Nanobody edits against a DUF469 family protein

A tryptophan on a β-strand marks this site, with small nonpolar side chains, acidic residues and a phenylalanine-bearing loop around it. The target is a DUF469 family protein from a Lentisphaerota bacterium, possibly one domain of it, and the binder is a nanobody (VHH). Every structure and binding outcome here is predicted, and nothing is measured.

Target sequence: MKKRFRKKFAVGEFYRPWFAVSAEITAMGEGDQADFVSRFIAAAEALDMVCDGAIGETELEVAFDTGRMATANEERRRQFLDQVKAWPEIVKIEATELQ

Starting binder: QVQLVETGGGSVQAGDSLTLSCAASERTSRIVQMGWYRQVPGKEREPVAALFIPGHSANYADSVEGRFTISRDNAKNTMYLRMSSLKPEDTAVYYCAAERYSIYKPPEEYWGQGTQVTVSS

This is the structural model for those sequences.
Amino acid sequence: MKKRFRKKFAVGEFYRPWFAVSAEITAMGEGDQADFVSRFIAAAEALDMVCDGAIGETELEVAFDTGRMATANEERRRQFLDQVKAWPEIVKIEATELQ
Amino acid sequence: QVQLVETGGGSVQAGDSLTLSCAASERTSRIVQMGWYRQVPGKEREPVAALFIPGHSANYADSVEGRFTISRDNAKNTMYLRMSSLKPEDTAVYYCAAERYSIYKPPEEYWGQGTQVTVSS
Repeated sequence: MKKRFRKKFAVGEFYRPWFAVSAEITAMGEGDQADFVSRFIAAAEALDMVCDGAIGETELEVAFDTGRMATANEERRRQFLDQVKAWPEIVKIEATELQ
Repeated sequence: QVQLVETGGGSVQAGDSLTLSCAASERTSRIVQMGWYRQVPGKEREPVAALFIPGHSANYADSVEGRFTISRDNAKNTMYLRMSSLKPEDTAVYYCAAERYSIYKPPEEYWGQGTQVTVSS
């Protein structure tokens, strides 16, 4: 039986650990949404992660660069999710495993 | 489904510059990374340059660093590879690729059909 060989797009020296989040959020006014986005980004940056994505009226989808450090990436992912899921604006949040 | 189309390949002389373009067939949301690979017949496809979308971090293979530049124009849904100081060793089929994330299924990879770059000495 041949083993299935899978090449990821960014392997070896190009590899960067990442994960993604999809959330249902409460509808917000424009100013409240800007404040929410600022808090969301700040929470990621406080854990040494950067993110990019899109936010709609009742949803968001965001990808995170957890950095190249091998340690603590899963811990930081978990800490972020545990923190943010308690926010009143977050109705429901789901995430990929660390990639 | 996203389709990627490379353009800009061709034949040039050593020392010349060439810019490759990679256009997506539709607006591509949830892209976590994009990049360029190349393949010489009989060899495995190798990475050339990649752009990691969060943080806008670019990485290059050692053999092209300082000579090639990857960039993206979000308004045109297009990625570019500017290649300068081309060498015969850069001769290959160049492929653009993108990785799209989803919570509900494994990340998906999309590849273009490739464009030939030939560098004569």

Numbering runs sequentially along each chain and follows no antibody scheme. The tryptophan is the target's W18, and the starting binder approaches it with all three CDRs. Each round edits the running best, initially the starting binder.

Round 1. Y101Q edits CDR3, where the tyrosine lies against the target's W18, A20, V62 and A63 and hydrogen-bonds to the backbone of E61. The predicted verdict is a large loss. The variant finds no reliable placement on the target, so there are no new contacts to read. Glutamine can still form hydrogen bonds, but it probably cannot replace a broad ring over this nonpolar patch.

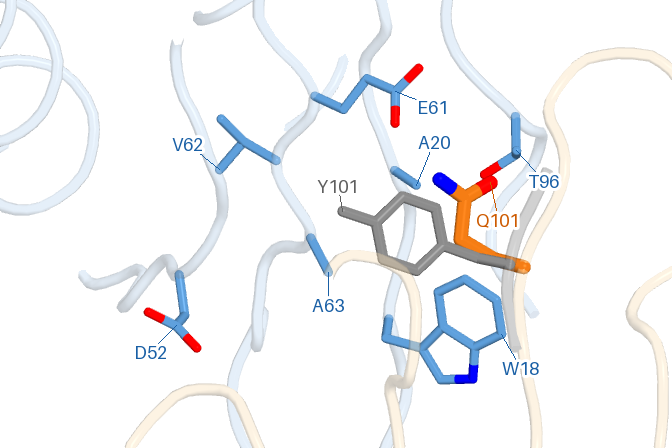
Y101Q near target W18, A20, E61, V62 and A63, with the old side chain gray, the new one orange and target residues blue. Here and below, any dashes link polar atoms that lie close in one sampled model; the text follows the consensus of the predictions, so the two can differ.

Round 2. F52Y adds a hydroxyl to a CDR2 ring that contacts the target's R16, W18 and D65. Judged against the running best, the variant's predicted hold is far looser. Its position on the target is uncertain. The ring may sit too snugly to accept an extra polar atom at its tip.

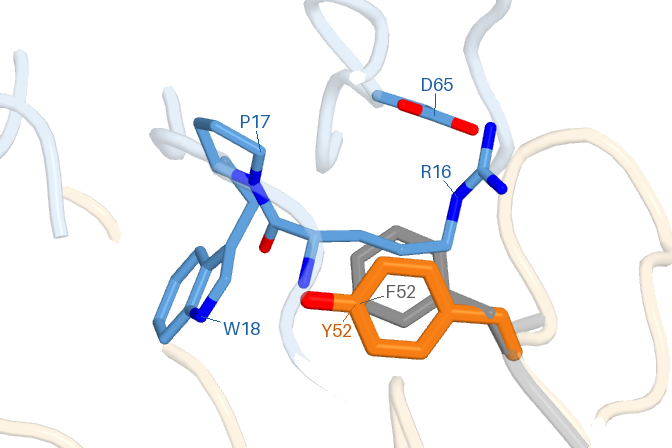
F52Y, laid onto the earlier design's pose, with target R16, P17, W18 and D65.

Round 3. P54K replaces a CDR2 proline that rests on the target's V50, C51, D52, A63, F64 and D65. Following this edit, the binder is expected to bind more weakly. The lysine reaches only D52, while the binder's neighboring I53 takes over A63, F64 and D65. Proline's compact, rigid ring probably seats this loop in a way that a flexible chain cannot, even one with acidic residues nearby.

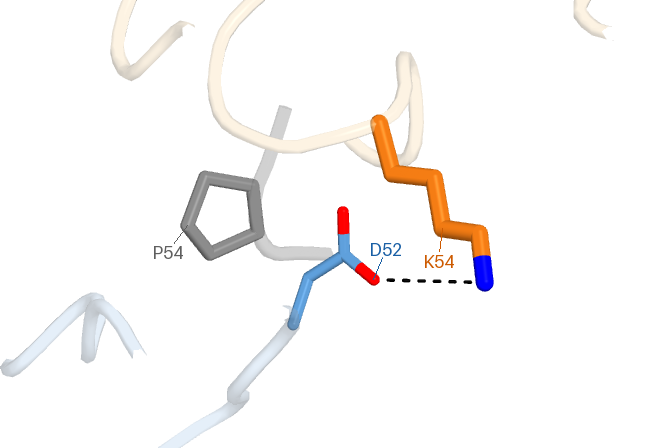
P54K beside target D52, with the old binder laid onto the new pose.

Round 4. G55S/Y104R changes a CDR2 glycine that grazes the target's V50 and a CDR3 tyrosine that touches and hydrogen-bonds to the target's E94. The pair yields a binder predicted to grip more firmly, and it becomes the running best. S55 hydrogen-bonds to target D65, R104 forms a salt bridge with E94, and the binder's H56 gains a hydrogen bond to target D52. Meanwhile, binder I53 leaves D52, and binder P54 leaves target V50 and C51. Better pairing with the target's carboxylates is a plausible reason, but neither edit can be credited alone.

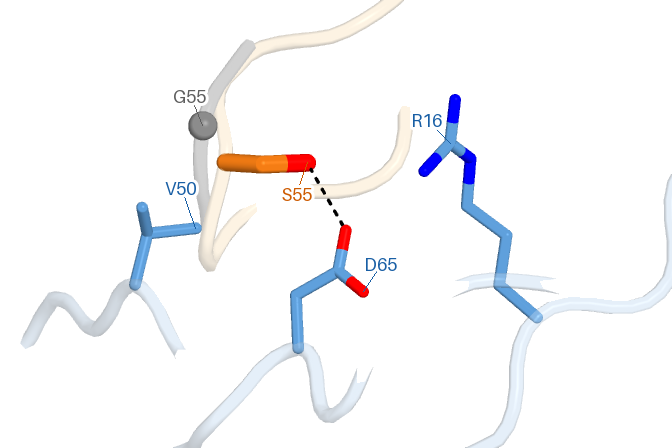
G55S with target R16, V50 and D65.

Round 5. P107L alters a CDR3 proline touching the target's W18 and Q99. The variant is predicted to bind about as strongly, and proline stays. Leucine keeps W18 and loses Q99, while the binder's S57 settles against target R16. Either nonpolar side chain seems adequate on this side of the tryptophan.

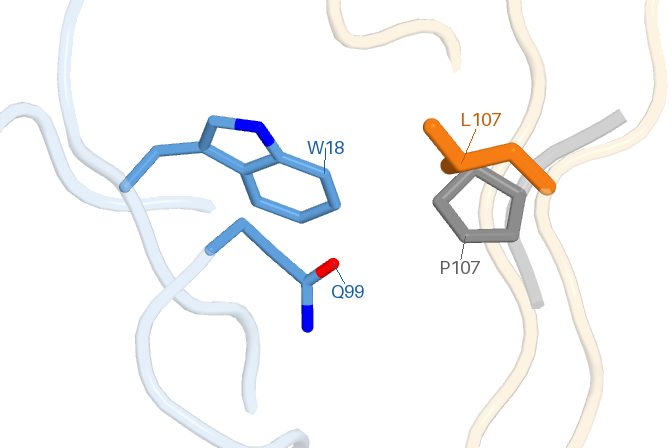
P107L with target W18 and Q99.

Round 6. A97T enlarges an alanine at the base of CDR3 that contacts the target's F9. The predicted verdict is neutral, and the edit is not kept. Threonine makes no consistent contact with the target. The alanine's contact likely matters little, perhaps because the binder's Q33 and Y37 also meet F9.

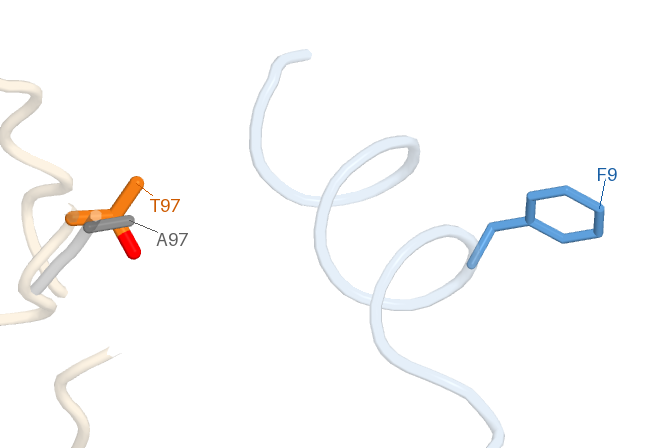
A97T with target F9.

Round 7. S55R replaces the serine that touches and hydrogen-bonds to the target's D65. Against the running best, the modelled hold is looser. Arginine forms a salt bridge with D65 and touches target V50, and the binder's Y101 gains a hydrogen bond to the backbone of target V62. However, the new positive charge also lies close to the target's R16. That repulsion may outweigh the bridge, whereas a small neutral serine can engage D65 without it.

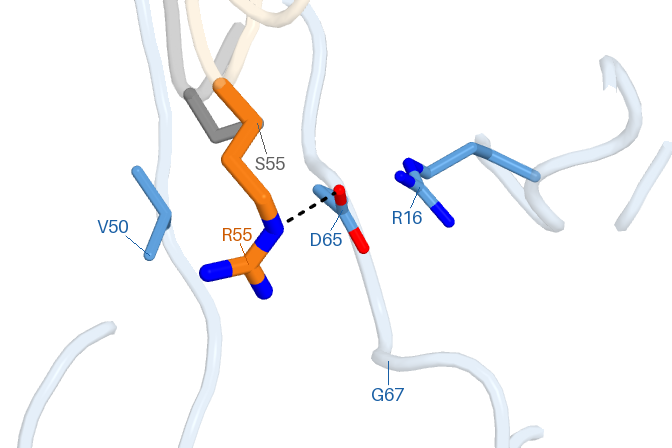
S55R with target R16, V50, D65 and G67.

Round 8. F52H/S102N changes the phenylalanine lying against the target's R16, W18 and D65, along with a CDR3 serine that only brushes the target's T96. With both edits, the binder is predicted to bind more weakly. Histidine keeps R16 and hydrogen-bonds to D65 but loses W18, and the binder's H56 loses its bond to target D52. N102 stays as marginal as the serine. The smaller, more polar ring at 52 is the likelier cause, though the pair does not separate the effects.

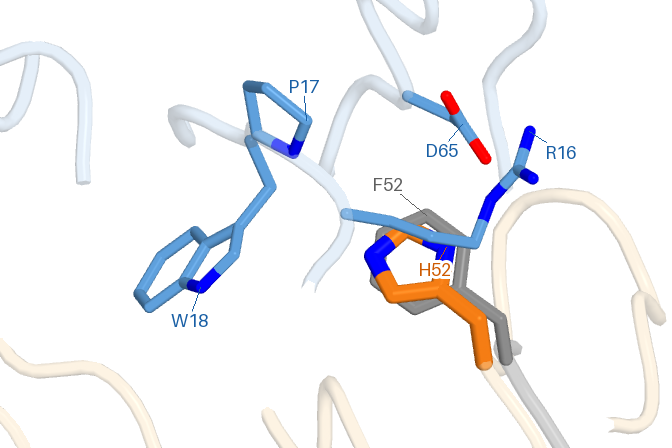
F52H with target R16, P17, W18 and D65.

Round 9. F52Y is tried again, now alongside S55 and R104, with the phenylalanine still contacting the target's R16, W18 and D65. It yields a binder expected to grip far less firmly than the running best. The binder shifts on the target, and tyrosine retains only R16. Binder Q33 comes off target F9, and binder P47 and A50 come off target F14, with P47 moving to K8. Accommodating the hydroxyl seems to displace the binder enough to undo contacts well beyond the edit.

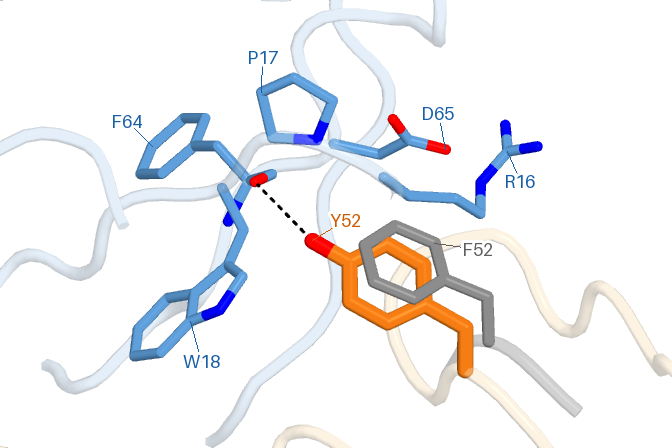
F52Y with target R16, P17, W18, F64 and D65.

Round 10. S57I replaces a CDR2 serine in glancing contact with the target's R16. The variant is predicted to bind more strongly, and it becomes the running best. Isoleucine lies against R16, and the binder's S55 adds a contact with target V50. Arginine has a long hydrocarbon stem beneath its charged tip, so a branched nonpolar neighbor can plausibly bury surface there without adding a charge.

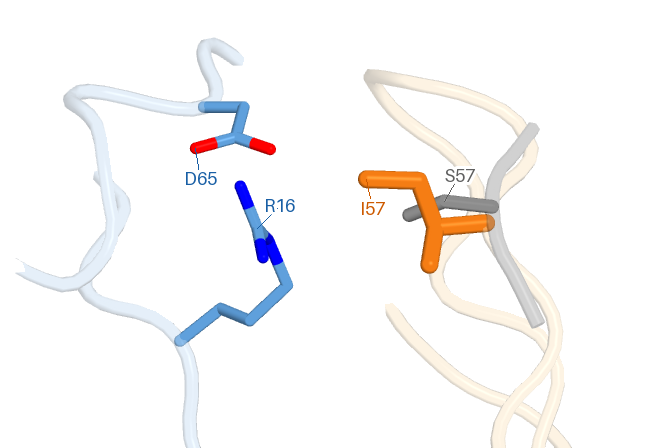
S57I with target R16 and D65.

Round 11. E109D shortens a CDR3 glutamate that, in the running best, touches the target's K7 and F9 and hydrogen-bonds to the F9 backbone. The computed verdict is neutral, and glutamate stays. Aspartate loses the hydrogen bond and only skims target K8 and F9. These contacts may contribute little, or keeping a negative charge near the target's lysines may be enough.

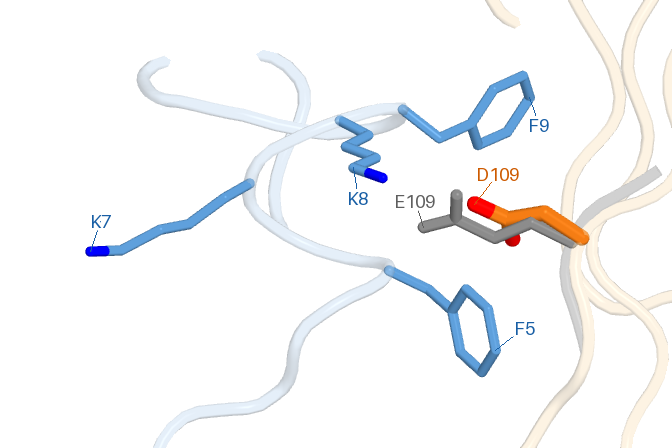
E109D with target F5, K7, K8 and F9.

Round 12. Y101L/I103Q changes two CDR3 residues: the tyrosine, now against the target's W18 and A20, and an isoleucine against the target's V21, S22, E94 and A95. Judged against the running best, the predicted hold is far looser. No dependable bound arrangement emerges. Losing the ring at 101 would fit round 1, but making 103 polar may also hurt, and the two effects cannot be told apart.

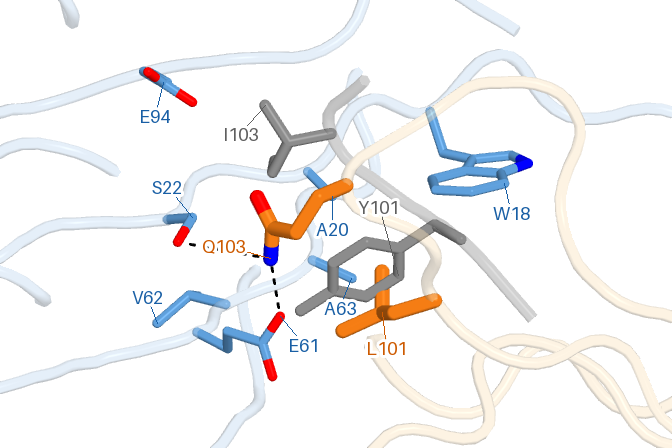
Y101L/I103Q with target W18, A20, S22, E61, V62, A63 and E94.

Round 13. F52Q puts an amide in place of the ring that meets the target's R16, W18 and D65. Following this edit, the binder is expected to bind more weakly. Glutamine keeps R16 and D65 and hydrogen-bonds to the R16 backbone, but it misses W18. Binder H56 again loses its bond to target D52, while binder P54 trades target F64 for C51 and binder I103 trades target A95 for A20. Every replacement at 52 with a readable pose has lost W18, which suggests that a new hydrogen bond does not make up for phenylalanine's fit.

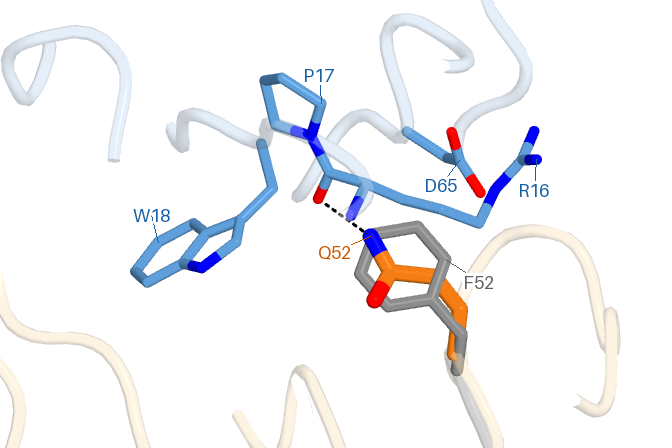
F52Q with target R16, P17, W18 and D65.

Round 14. Y101W enlarges the CDR3 ring that rests on the target's W18 and A20. It yields a binder predicted to grip more firmly, which becomes the running best. Tryptophan keeps both contacts and extends to target V21, S22, E61 and T96. The binder's S29 gains a hydrogen bond to E61, while its I103 gives up V21. A small residue like A20 leaves room above the strand, and the broad indole probably fills it better than tyrosine does.

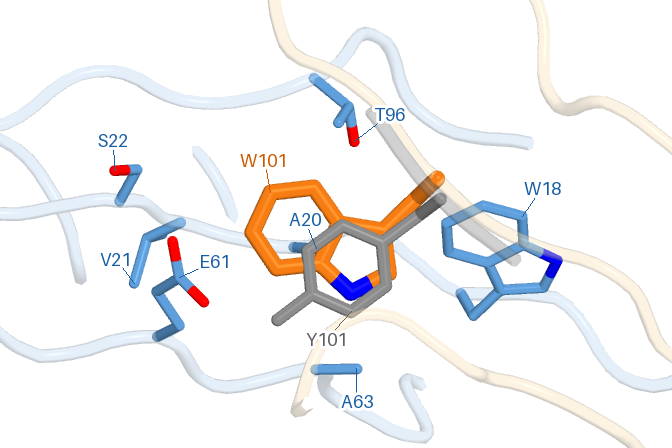
Y101W with target W18, A20, V21, S22, E61, A63 and T96.

Round 15. G35A adds a methyl group to a CDR1 glycine that hardly reaches the target's F9. The variant is expected to bind about as strongly, so glycine stays. Alanine does make contact with F9. As in round 6, a small change in the packing around this ring appears to matter little.

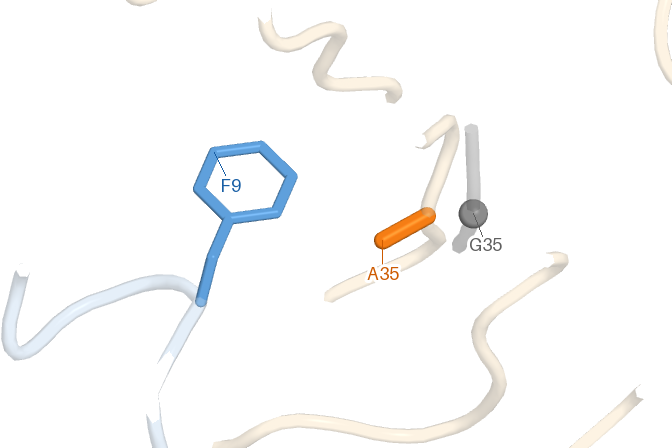
G35A with target F9.

Round 16. P54I replaces the proline, now seated on the target's A63, F64 and D65. The predicted verdict is a loss. Isoleucine keeps those contacts and adds target C51, and binder I103 regains target V21. However, binder W101 loses target S22 and T96, and binder S29 loses its bond to target E61. With lysine also faring worse here, proline's shape and backbone restraint seem to count for more than nonpolar bulk.

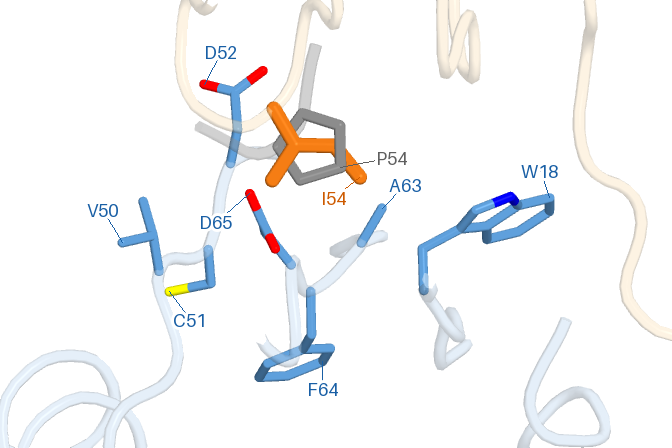
P54I with target W18, V50, C51, D52, A63, F64 and D65.

Round 17. W101I replaces the indole spanning the target's W18, A20, V21, S22, E61 and T96. Against the running best, the modelled hold is far looser. Isoleucine reaches only W18 and A20. Binder I103 returns to V21, and binder S29 no longer bonds to E61. Tyrosine also touched just W18 and A20 before round 14, so contacts alone do not explain the size of the drop. Taken together, the edits at 101 suggest a need for a flat aromatic face.

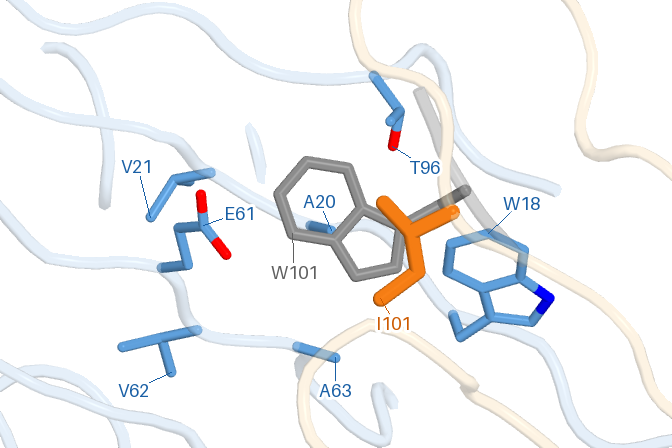
W101I with target W18, A20, V21, E61, V62, A63 and T96.

The best design overall comes from round 14 and carries G55S/S57I/Y101W/Y104R. It is predicted to bind far better than the starting binder, and its interface is modelled with confidence.

Final binder: QVQLVETGGGSVQAGDSLTLSCAASERTSRIVQMGWYRQVPGKEREPVAALFIPSHIANYADSVEGRFTISRDNAKNTMYLRMSSLKPEDTAVYYCAAERWSIRKPPEEYWGQGTQVTVSS

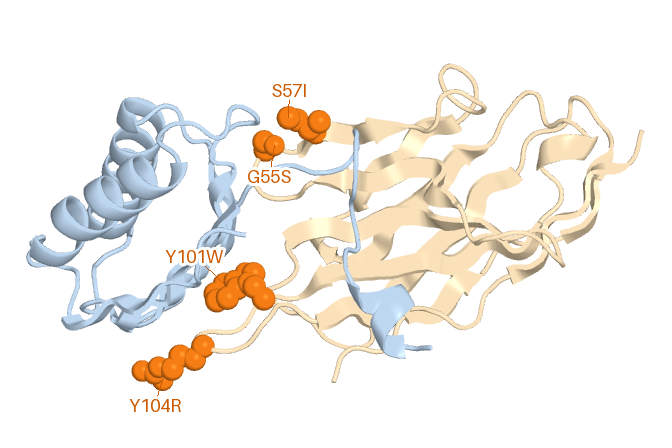
The final complex, with the target pale blue, the binder pale orange and the side chains that differ from the start as orange spheres.

The predictions favor a binder that meets the target's W18 with two aromatic side chains. Binder position 101 does best with tryptophan, spreading across target A20 toward S22 and T96, and position 52 with phenylalanine, set among target R16, W18 and D65. Nearby in CDR2, they favor proline at 54 and a nonpolar isoleucine at 57 against target R16. Serine at 55 and arginine at 104, facing target D65 and E94, are favored as a pair.

The binder's R30 salt bridge to target E61 and its framework contacts with target F9 and F14 are present at both start and finish, but are not tested directly. The edits tried at binder positions 35, 97, 107 and 109 make little predicted difference. The changes to avoid are a nonaromatic residue at 101, an added hydroxyl or a polar substitute at 52, loss of the proline at 54, and a positive charge at 55 beside the target's R16.